Q: A phenylalanine sits in a loop between helices of the target, a bacterial IS200/IS605 family transposase. The target sequence is: MPHTYSNLLTHIVFSTKERRHLLTKEINSELYAYLGGLVKELNGKPVSINGVSDHVHMLIILPPTVNISDAMRFVKTNSSKWVSKRFGVPFAWQTGYGAFSVSRSQADTVAVYIERQEQQHQRFDFRNEFLLLLRKYEVEFDERFLWT

The starting antibody Fv is: VH: QVQLVQSGAEVKKPGSSVKVSCKASGGTISNAFVSWVRQAPGQGLEWMGWIIPKYRVENYAQKFQGRVIITADESSNTAYMELNSLKSEDTAVYYCAKSKDFDENDPFSIGDMYLLIWGQGTMVTVSS VL: DIVLTQTPLSLPVSLGDQASISCRSSQSLLDSDGDNLLHWYLQKPGQSPKLLIYKASNRDSGVPDRFSGSGSGTDFTLKISRVEAEDLGVYFCSQDYGTQPITFGAGTKLELK

The predicted pose of the binder on its target:
Amino acid sequence: MPHTYSNLLTHIVFSTKERRHLLTKEINSELYAYLGGLVKELNGKPVSINGVSDHVHMLIILPPTVNISDAMRFVKTNSSKWVSKRFGVPFAWQTGYGAFSVSRSQADTVAVYIERQEQQHQRFDFRNEFLLLLRKYEVEFDERFLWT
Amino acid sequence: QVQLVQSGAEVKKPGSSVKVSCKASGGTISNAFVSWVRQAPGQGLEWMGWIIPKYRVENYAQKFQGRVIITADESSNTAYMELNSLKSEDTAVYYCAKSKDFDENDPFSIGDMYLLIWGQGTMVTVSS
Amino acid sequence: DIVLTQTPLSLPVSLGDQASISCRSSQSLLDSDGDNLLHWYLQKPGQSPKLLIYKASNRDSGVPDRFSGSGSGTDFTLKISRVEAEDLGVYFCSQDYGTQPITFGAGTKLELK
Repeated sequence: MPHTYSNLLTHIVFSTKERRHLLTKEINSELYAYLGGLVKELNGKPVSINGVSDHVHMLIILPPTVNISDAMRFVKTNSSKWVSKRFGVPFAWQTGYGAFSVSRSQADTVAVYIERQEQQHQRFDFRNEFLLLLRKYEVEFDERFLWT
Repeated sequence: QVQLVQSGAEVKKPGSSVKVSCKASGGTISNAFVSWVRQAPGQGLEWMGWIIPKYRVENYAQKFQGRVIITADESSNTAYMELNSLKSEDTAVYYCAKSKDFDENDPFSIGDMYLLIWGQGTMVTVSS
Repeated sequence: DIVLTQTPLSLPVSLGDQASISCRSSQSLLDSDGDNLLHWYLQKPGQSPKLLIYKASNRDSGVPDRFSGSGSGTDFTLKISRVEAEDLGVYFCSQDYGTQPITFGAGTKLELK
């Protein structure tokens, strides 16, 4: 695909296993750069990566040759192993993720939102944030199965 | 100027349910927090929960989790609070209250939760 | 839950007096944007509560300038420079900090001596 021209900007959200508060400030100080490195290994571009103790947001551009599911499997598998080894702690991501398309005109707004995750979560927990995103993007879901 | 008008007083028996309505005029409830707050006779204020009607995202106080259902109907510009398994201690005035509107068309515009506009209250009396 | 303690619970006044009401929080209400998430409501006899002050010090639209709010973190004060008859009622502080339940103080009844 040497002549494909694309900008597939995606906002990705994923949480720790059972939304446990496993991501300390010490872990997060290194984690976002590691996640950015994994995105670059896929020939993607990390635009903004941030989070709090129980989840991560990424705003990334993926090449058209890499689908979201393969990208997220790679990112989650490698970062989970890295956190466990680097910090010597039990660690797992929750199965699944949210992925939402972002227009170029919204890119800066989404990037600012991602950068302000600590402020955002002083008033709004991840459960409500994720439901809000699913509703805003009209993603079908069964609430009974979101958190299993 | 937004106004909230609630449904009329109700007398209920223990074990029954009540559903109080809260209709807005002069503006919409859709893109804001709509909270329910109750006040037992001679008592203070107790928050029950809120809803963001546009996104149907709700949050309940732990005390009421499992007994309260907060809903909204955007087409009628009306929020509802249903309280189940009523007891005599649920005798109170029930208020709806609305926050300031969120910024339109911002996917992440979640604004302040303080209660800017209040309904007139609905007296619910639970007696045998 | 965040506990708000109001003092006094009853404040007898004469018209024209200054009045001062304290609200103390069990934890800081200062958010990372520098806002104090403490608000004041007045409930006049037979009426629903109405917002007076939001974010510790900001008067709501139409609230007379004889009302002022101050404080930060855990300690907050509502002052009325000259009490008028329309100011009588019960004053509540309230917080909406974090993902904790919204809570109210027990109220301060402002009443004539």

Where do they meet?

A: That phenylalanine, F124, lies against the antibody's heavy chain (HC), while neighboring Q122 and R123 face mainly the light chain (LC). Numbering is sequential along each chain, and unprefixed residues belong to the target. All structures and binding effects here are model predictions, not experimental findings. Each mutant is made from the baseline, the best design so far.

Q: HC E58 grazes N128, and LC T99 packs against F124 and D125, with a backbone hydrogen bond to Q122. Do HC E58M and LC T99Y undermine the baseline?

A: Yes, predicted binding weakens. No reliable pose emerges, so contacts cannot explain why.

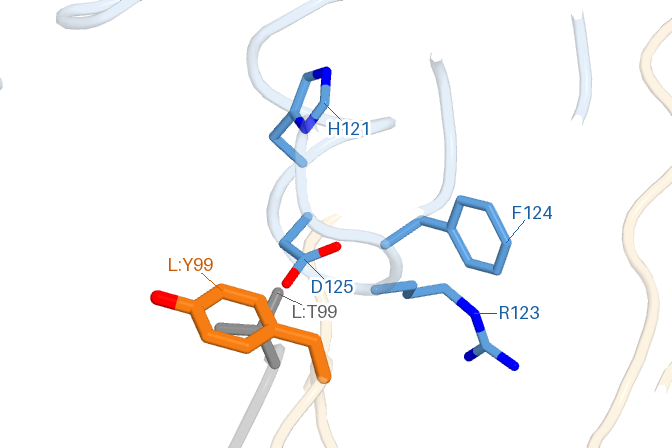
LC T99Y near target R123, F124 and D125, with the old side chain gray, the new one orange and the target blue. Only one of the repeated predictions is pictured each time, with dashes for its possible hydrogen bonds; the text goes by what most predictions agree on, which may be fewer bonds.

Q: HC I52 rests against F124, and HC M113 brushes R123. What is the expected effect of HC I52T with HC M113E?

A: Much weaker binding is expected, with no dependable pose. Both mutations replace hydrophobic side chains with polar ones, which may suit the surroundings of F124 poorly.

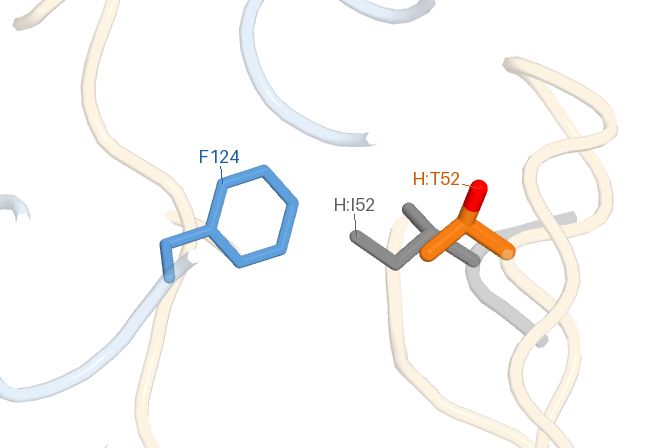
HC I52T beside target F124.

Q: HC W50 packs against F124, and LC D31 forms a salt bridge with R123. Do HC W50M and LC D31N, together with HC M113E, favor binding?

A: They strongly disfavor it in the prediction, and the pose is uncertain. Losing an aromatic ring and a charge pair could both matter, as could the recurring glutamate.

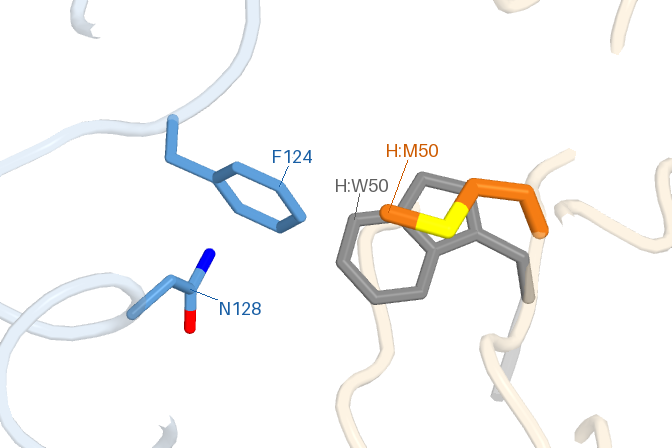
HC W50M near target F124 and N128.

Q: HC Y55 lies against L132, R135 and K136, HC G111 skims R123, and LC S32 touches Q119 and hydrogen-bonds to Q122. True or false: HC Y55S, HC G111V and LC S32N would favor binding.

A: False; predicted binding falls sharply, without a trustworthy pose. Serine probably cannot cover the helix as tyrosine does, though any of the three could be responsible.

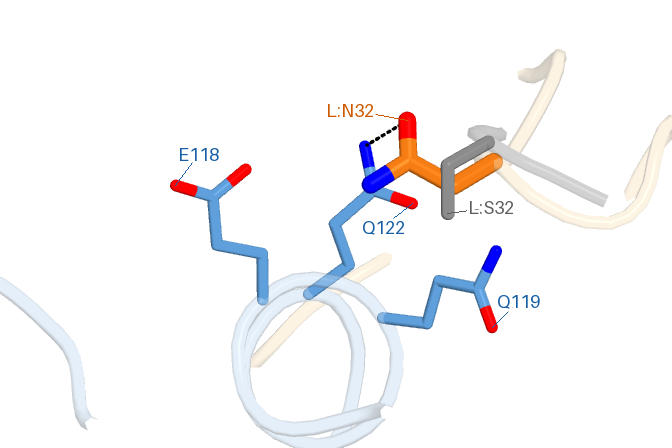
LC S32N near target E118, Q119 and Q122.

Q: HC P107 makes a backbone hydrogen bond to K136, and LC Y97 grazes Q122. Do HC P107F and LC Y97F undermine the baseline?

A: No, they are predicted to build on it, and both carry forward. HC F107 keeps the bond and adds packing against K136 and Y137, while LC F97 still only grazes Q122. The added nonpolar contact is the likelier cause, though neither mutation is isolated.

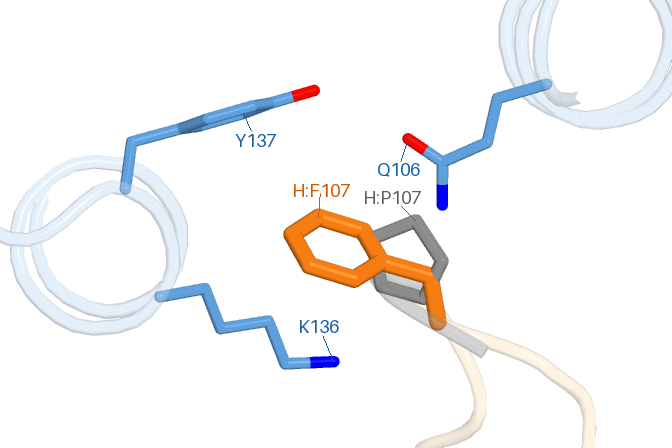
HC P107F near target Q106, K136 and Y137.

Q: HC F107 now meets K136 and Y137, HC S109 brushes K136, and HC D112 pairs with R123. What should HC F107Y, S109W and D112K do?

A: They are expected to diminish binding. HC Y107 shifts to hydrogen-bond with H11, and HC W109 packs widely from Y113 to K136. But HC K112 puts positive charge beside R123, and HC F108 loses Y113, so repulsion and displacement may outweigh the gains.

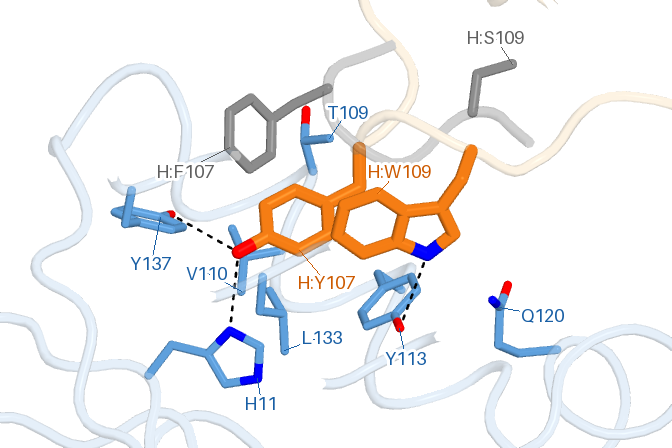
HC F107Y and S109W near target H11, Y113 and L133.

Q: HC W50 contacts F124, and HC Y55 covers L132, R135 and K136. Do HC W50L and Y55R favor binding or disfavor it?

A: They heavily disfavor it, the model predicts, and no convincing pose remains. Two aromatic rings disappear, and arginine may be repelled by R135 and K136.

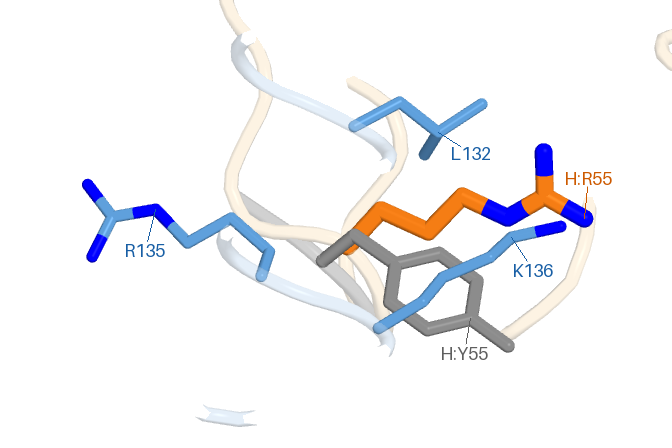
HC Y55R overlaid beside target L132, R135 and K136.

Q: HC I52 only skims F124 in this baseline, while HC F108 nestles among T109, V110, Y113 and L133. True or false: HC I52L with HC F108V would favor binding.

A: False; the prediction is weaker binding. HC L52 grazes L132, and HC V108 packs against Y113 and L132 but loses T109, V110 and L133. Valine seems too small for this pocket.

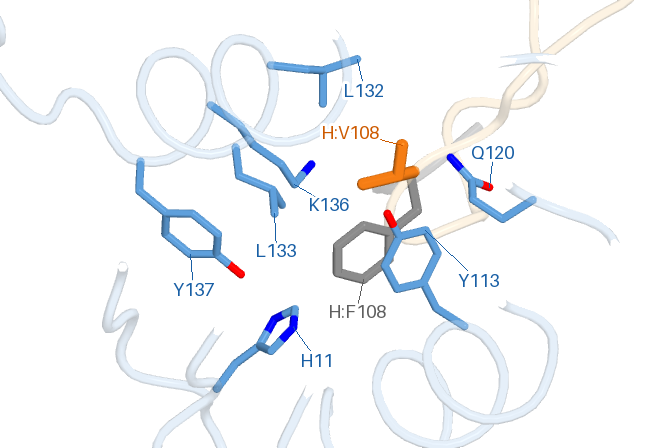
HC F108V near target Y113, L132 and L133.

Q: HC D112 pairs with R123, LC L37 packs against it, and LC T99 meets F124 and D125. Do HC D112S, LC L37E and LC T99Y undermine the baseline?

A: Yes, modeled binding declines. The salt bridge to R123 passes from HC D112 to LC E37, and LC Y99 adds packing against R123. Moving the charge at the cost of the leucine may be a poor trade.

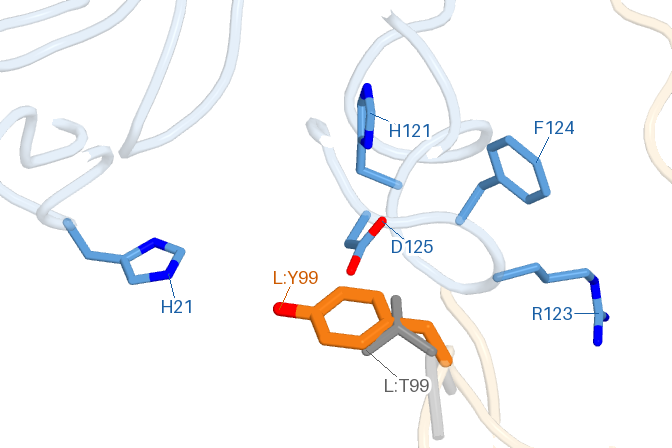
LC T99Y near target R123, F124 and D125.

Q: HC Y55 lies along L132, R135 and K136, and HC F107 against K136 and Y137. What is expected from HC Y55F with HC F107Y?

A: Diminished binding is expected. HC F55 keeps the same packing, while HC Y107 hydrogen-bonds to H11 and Y137 and reaches into the pocket around V110. Its backbone bond to K136 goes, and burying a hydroxyl may be costly, but the contacts give no clear explanation.

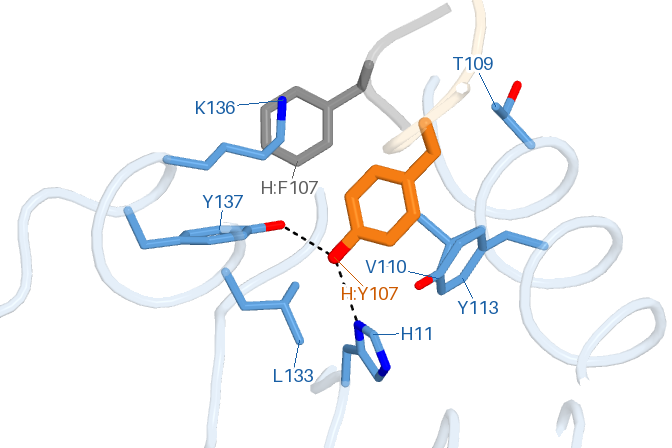
HC F107Y near target H11, V110, K136 and Y137.

Q: HC I29 has no steady target contact, HC E58 brushes R127 and N128, and HC I110 packs against F124. Do HC I29L, E58M and I110V favor binding?

A: They favor it in the prediction, and all three join the baseline. Their contacts are essentially unchanged, with HC V110 still on F124, so the gain is unexplained.

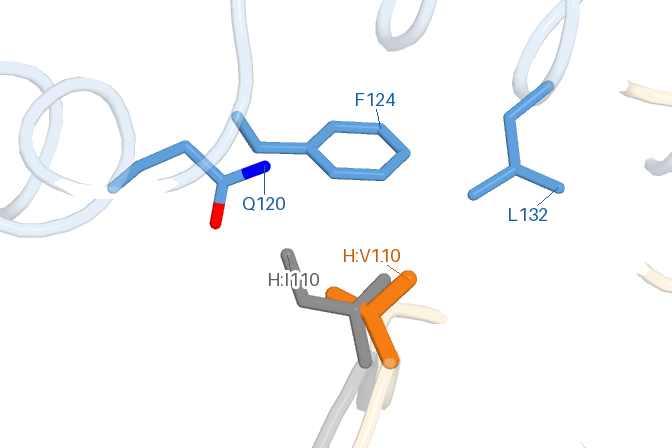
HC I110V near target Q120, F124 and L132.

Q: HC M113 grazes R123 and F124, and LC T99 packs against both, plus D125. True or false: HC M113L with LC T99Y would favor binding.

A: True, as predicted, and both carry forward. HC L113 makes no steady contact, while LC Y99 lies against R123 and F124. HC F33 and W50 leave F124, HC I52 gains L132, and HC N59 hydrogen-bonds to N128. Tyrosine appears in two unsuccessful mutants, so its value may depend on the accompanying residues.

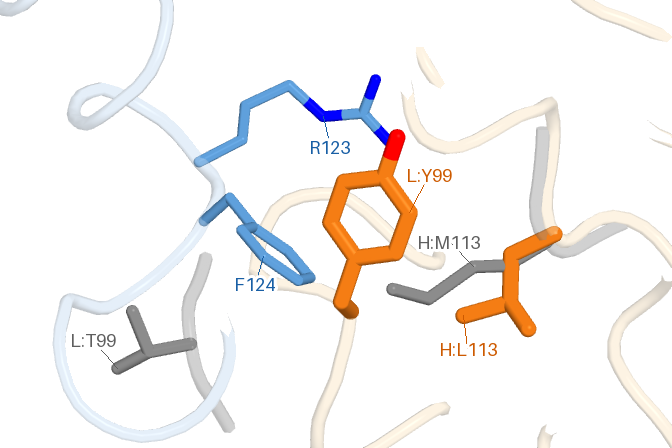
LC T99Y and HC M113L overlaid beside target R123 and F124.

Q: LC D96 now forms a salt bridge with R123, both it and LC F97 make backbone hydrogen bonds to that arginine, and LC F97 packs against Q122 and R123. Do LC D96L and F97H undermine the baseline?

A: Yes, predicted binding drops steeply. LC L96 loses steady contact, and LC H97 only brushes Q122 and R123. Dismantling the network around R123 is the probable cause.

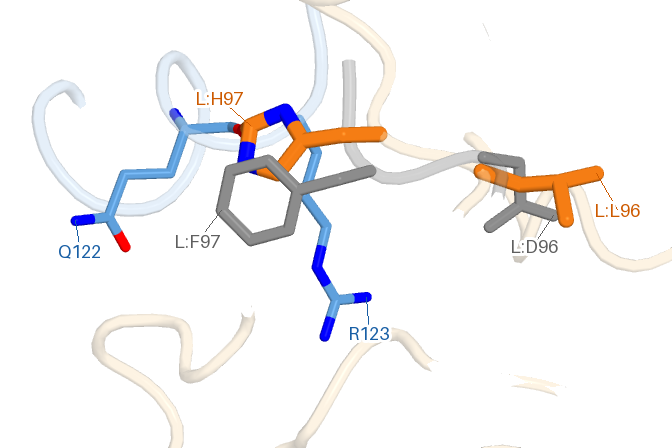
LC D96L and F97H beside target Q122 and R123.

Q: HC F107 meets K136 and Y137, HC V110 meets F124, and LC Y99 covers R123 and F124. What is the expected effect of HC F107P, HC V110I and LC Y99S?

A: Binding is expected to diminish greatly. HC P107 keeps the backbone bond and touches T109 but loses Y137, HC I110 adds L132, and LC S99 packs only against D125. Losing both aromatic rings probably outweighs the new contacts.

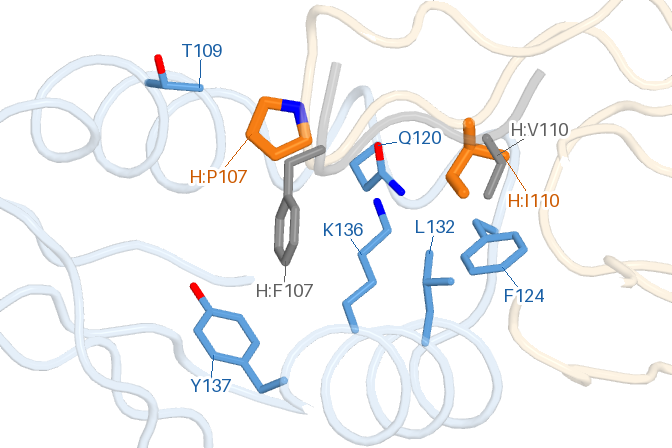
HC F107P and V110I near target F124, L132, K136 and Y137.

Q: Which design is best overall?

A: The one carrying HC I29L, E58M, P107F, I110V and M113L, with LC Y97F and T99Y. It is predicted to bind far better than the start, with a confidently modeled interface. Its sequence is: VH: QVQLVQSGAEVKKPGSSVKVSCKASGGTLSNAFVSWVRQAPGQGLEWMGWIIPKYRVMNYAQKFQGRVIITADESSNTAYMELNSLKSEDTAVYYCAKSKDFDENDFFSVGDLYLLIWGQGTMVTVSS VL: DIVLTQTPLSLPVSLGDQASISCRSSQSLLDSDGDNLLHWYLQKPGQSPKLLIYKASNRDSGVPDRFSGSGSGTDFTLKISRVEAEDLGVYFCSQDFGYQPITFGAGTKLELK

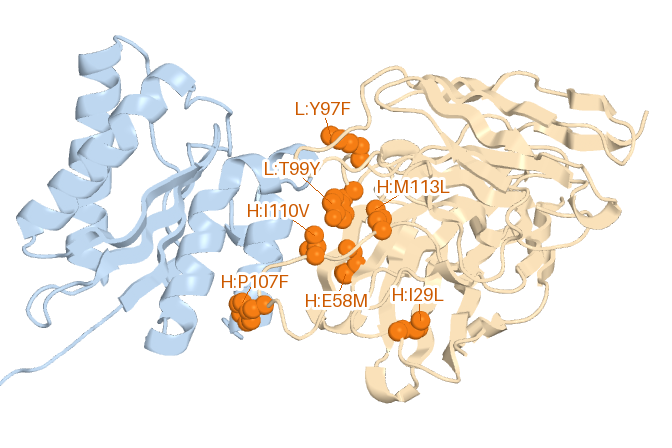
The final complex, with the target pale blue, the binder pale orange and changed side chains as orange spheres.

Q: What does this target want from a binder?

A: The predictions favor aromatic cover along its helices: phenylalanine at HC 108 in the V110, Y113 and L133 pocket, phenylalanine at HC 107 against K136 and Y137, and tyrosine at HC 55 over L132 and R135. Around R123 and F124, they favor aspartate at LC 96, aromatic rings at LC 97 and 99, and a compact hydrophobic residue at HC 110.

They argue against shrinking these rings or HC W50, placing positive charge near R123 or R135, and using tyrosine at HC 107 or glutamate at HC 113. Every mutant combines mutations, so each single-position preference remains an inference.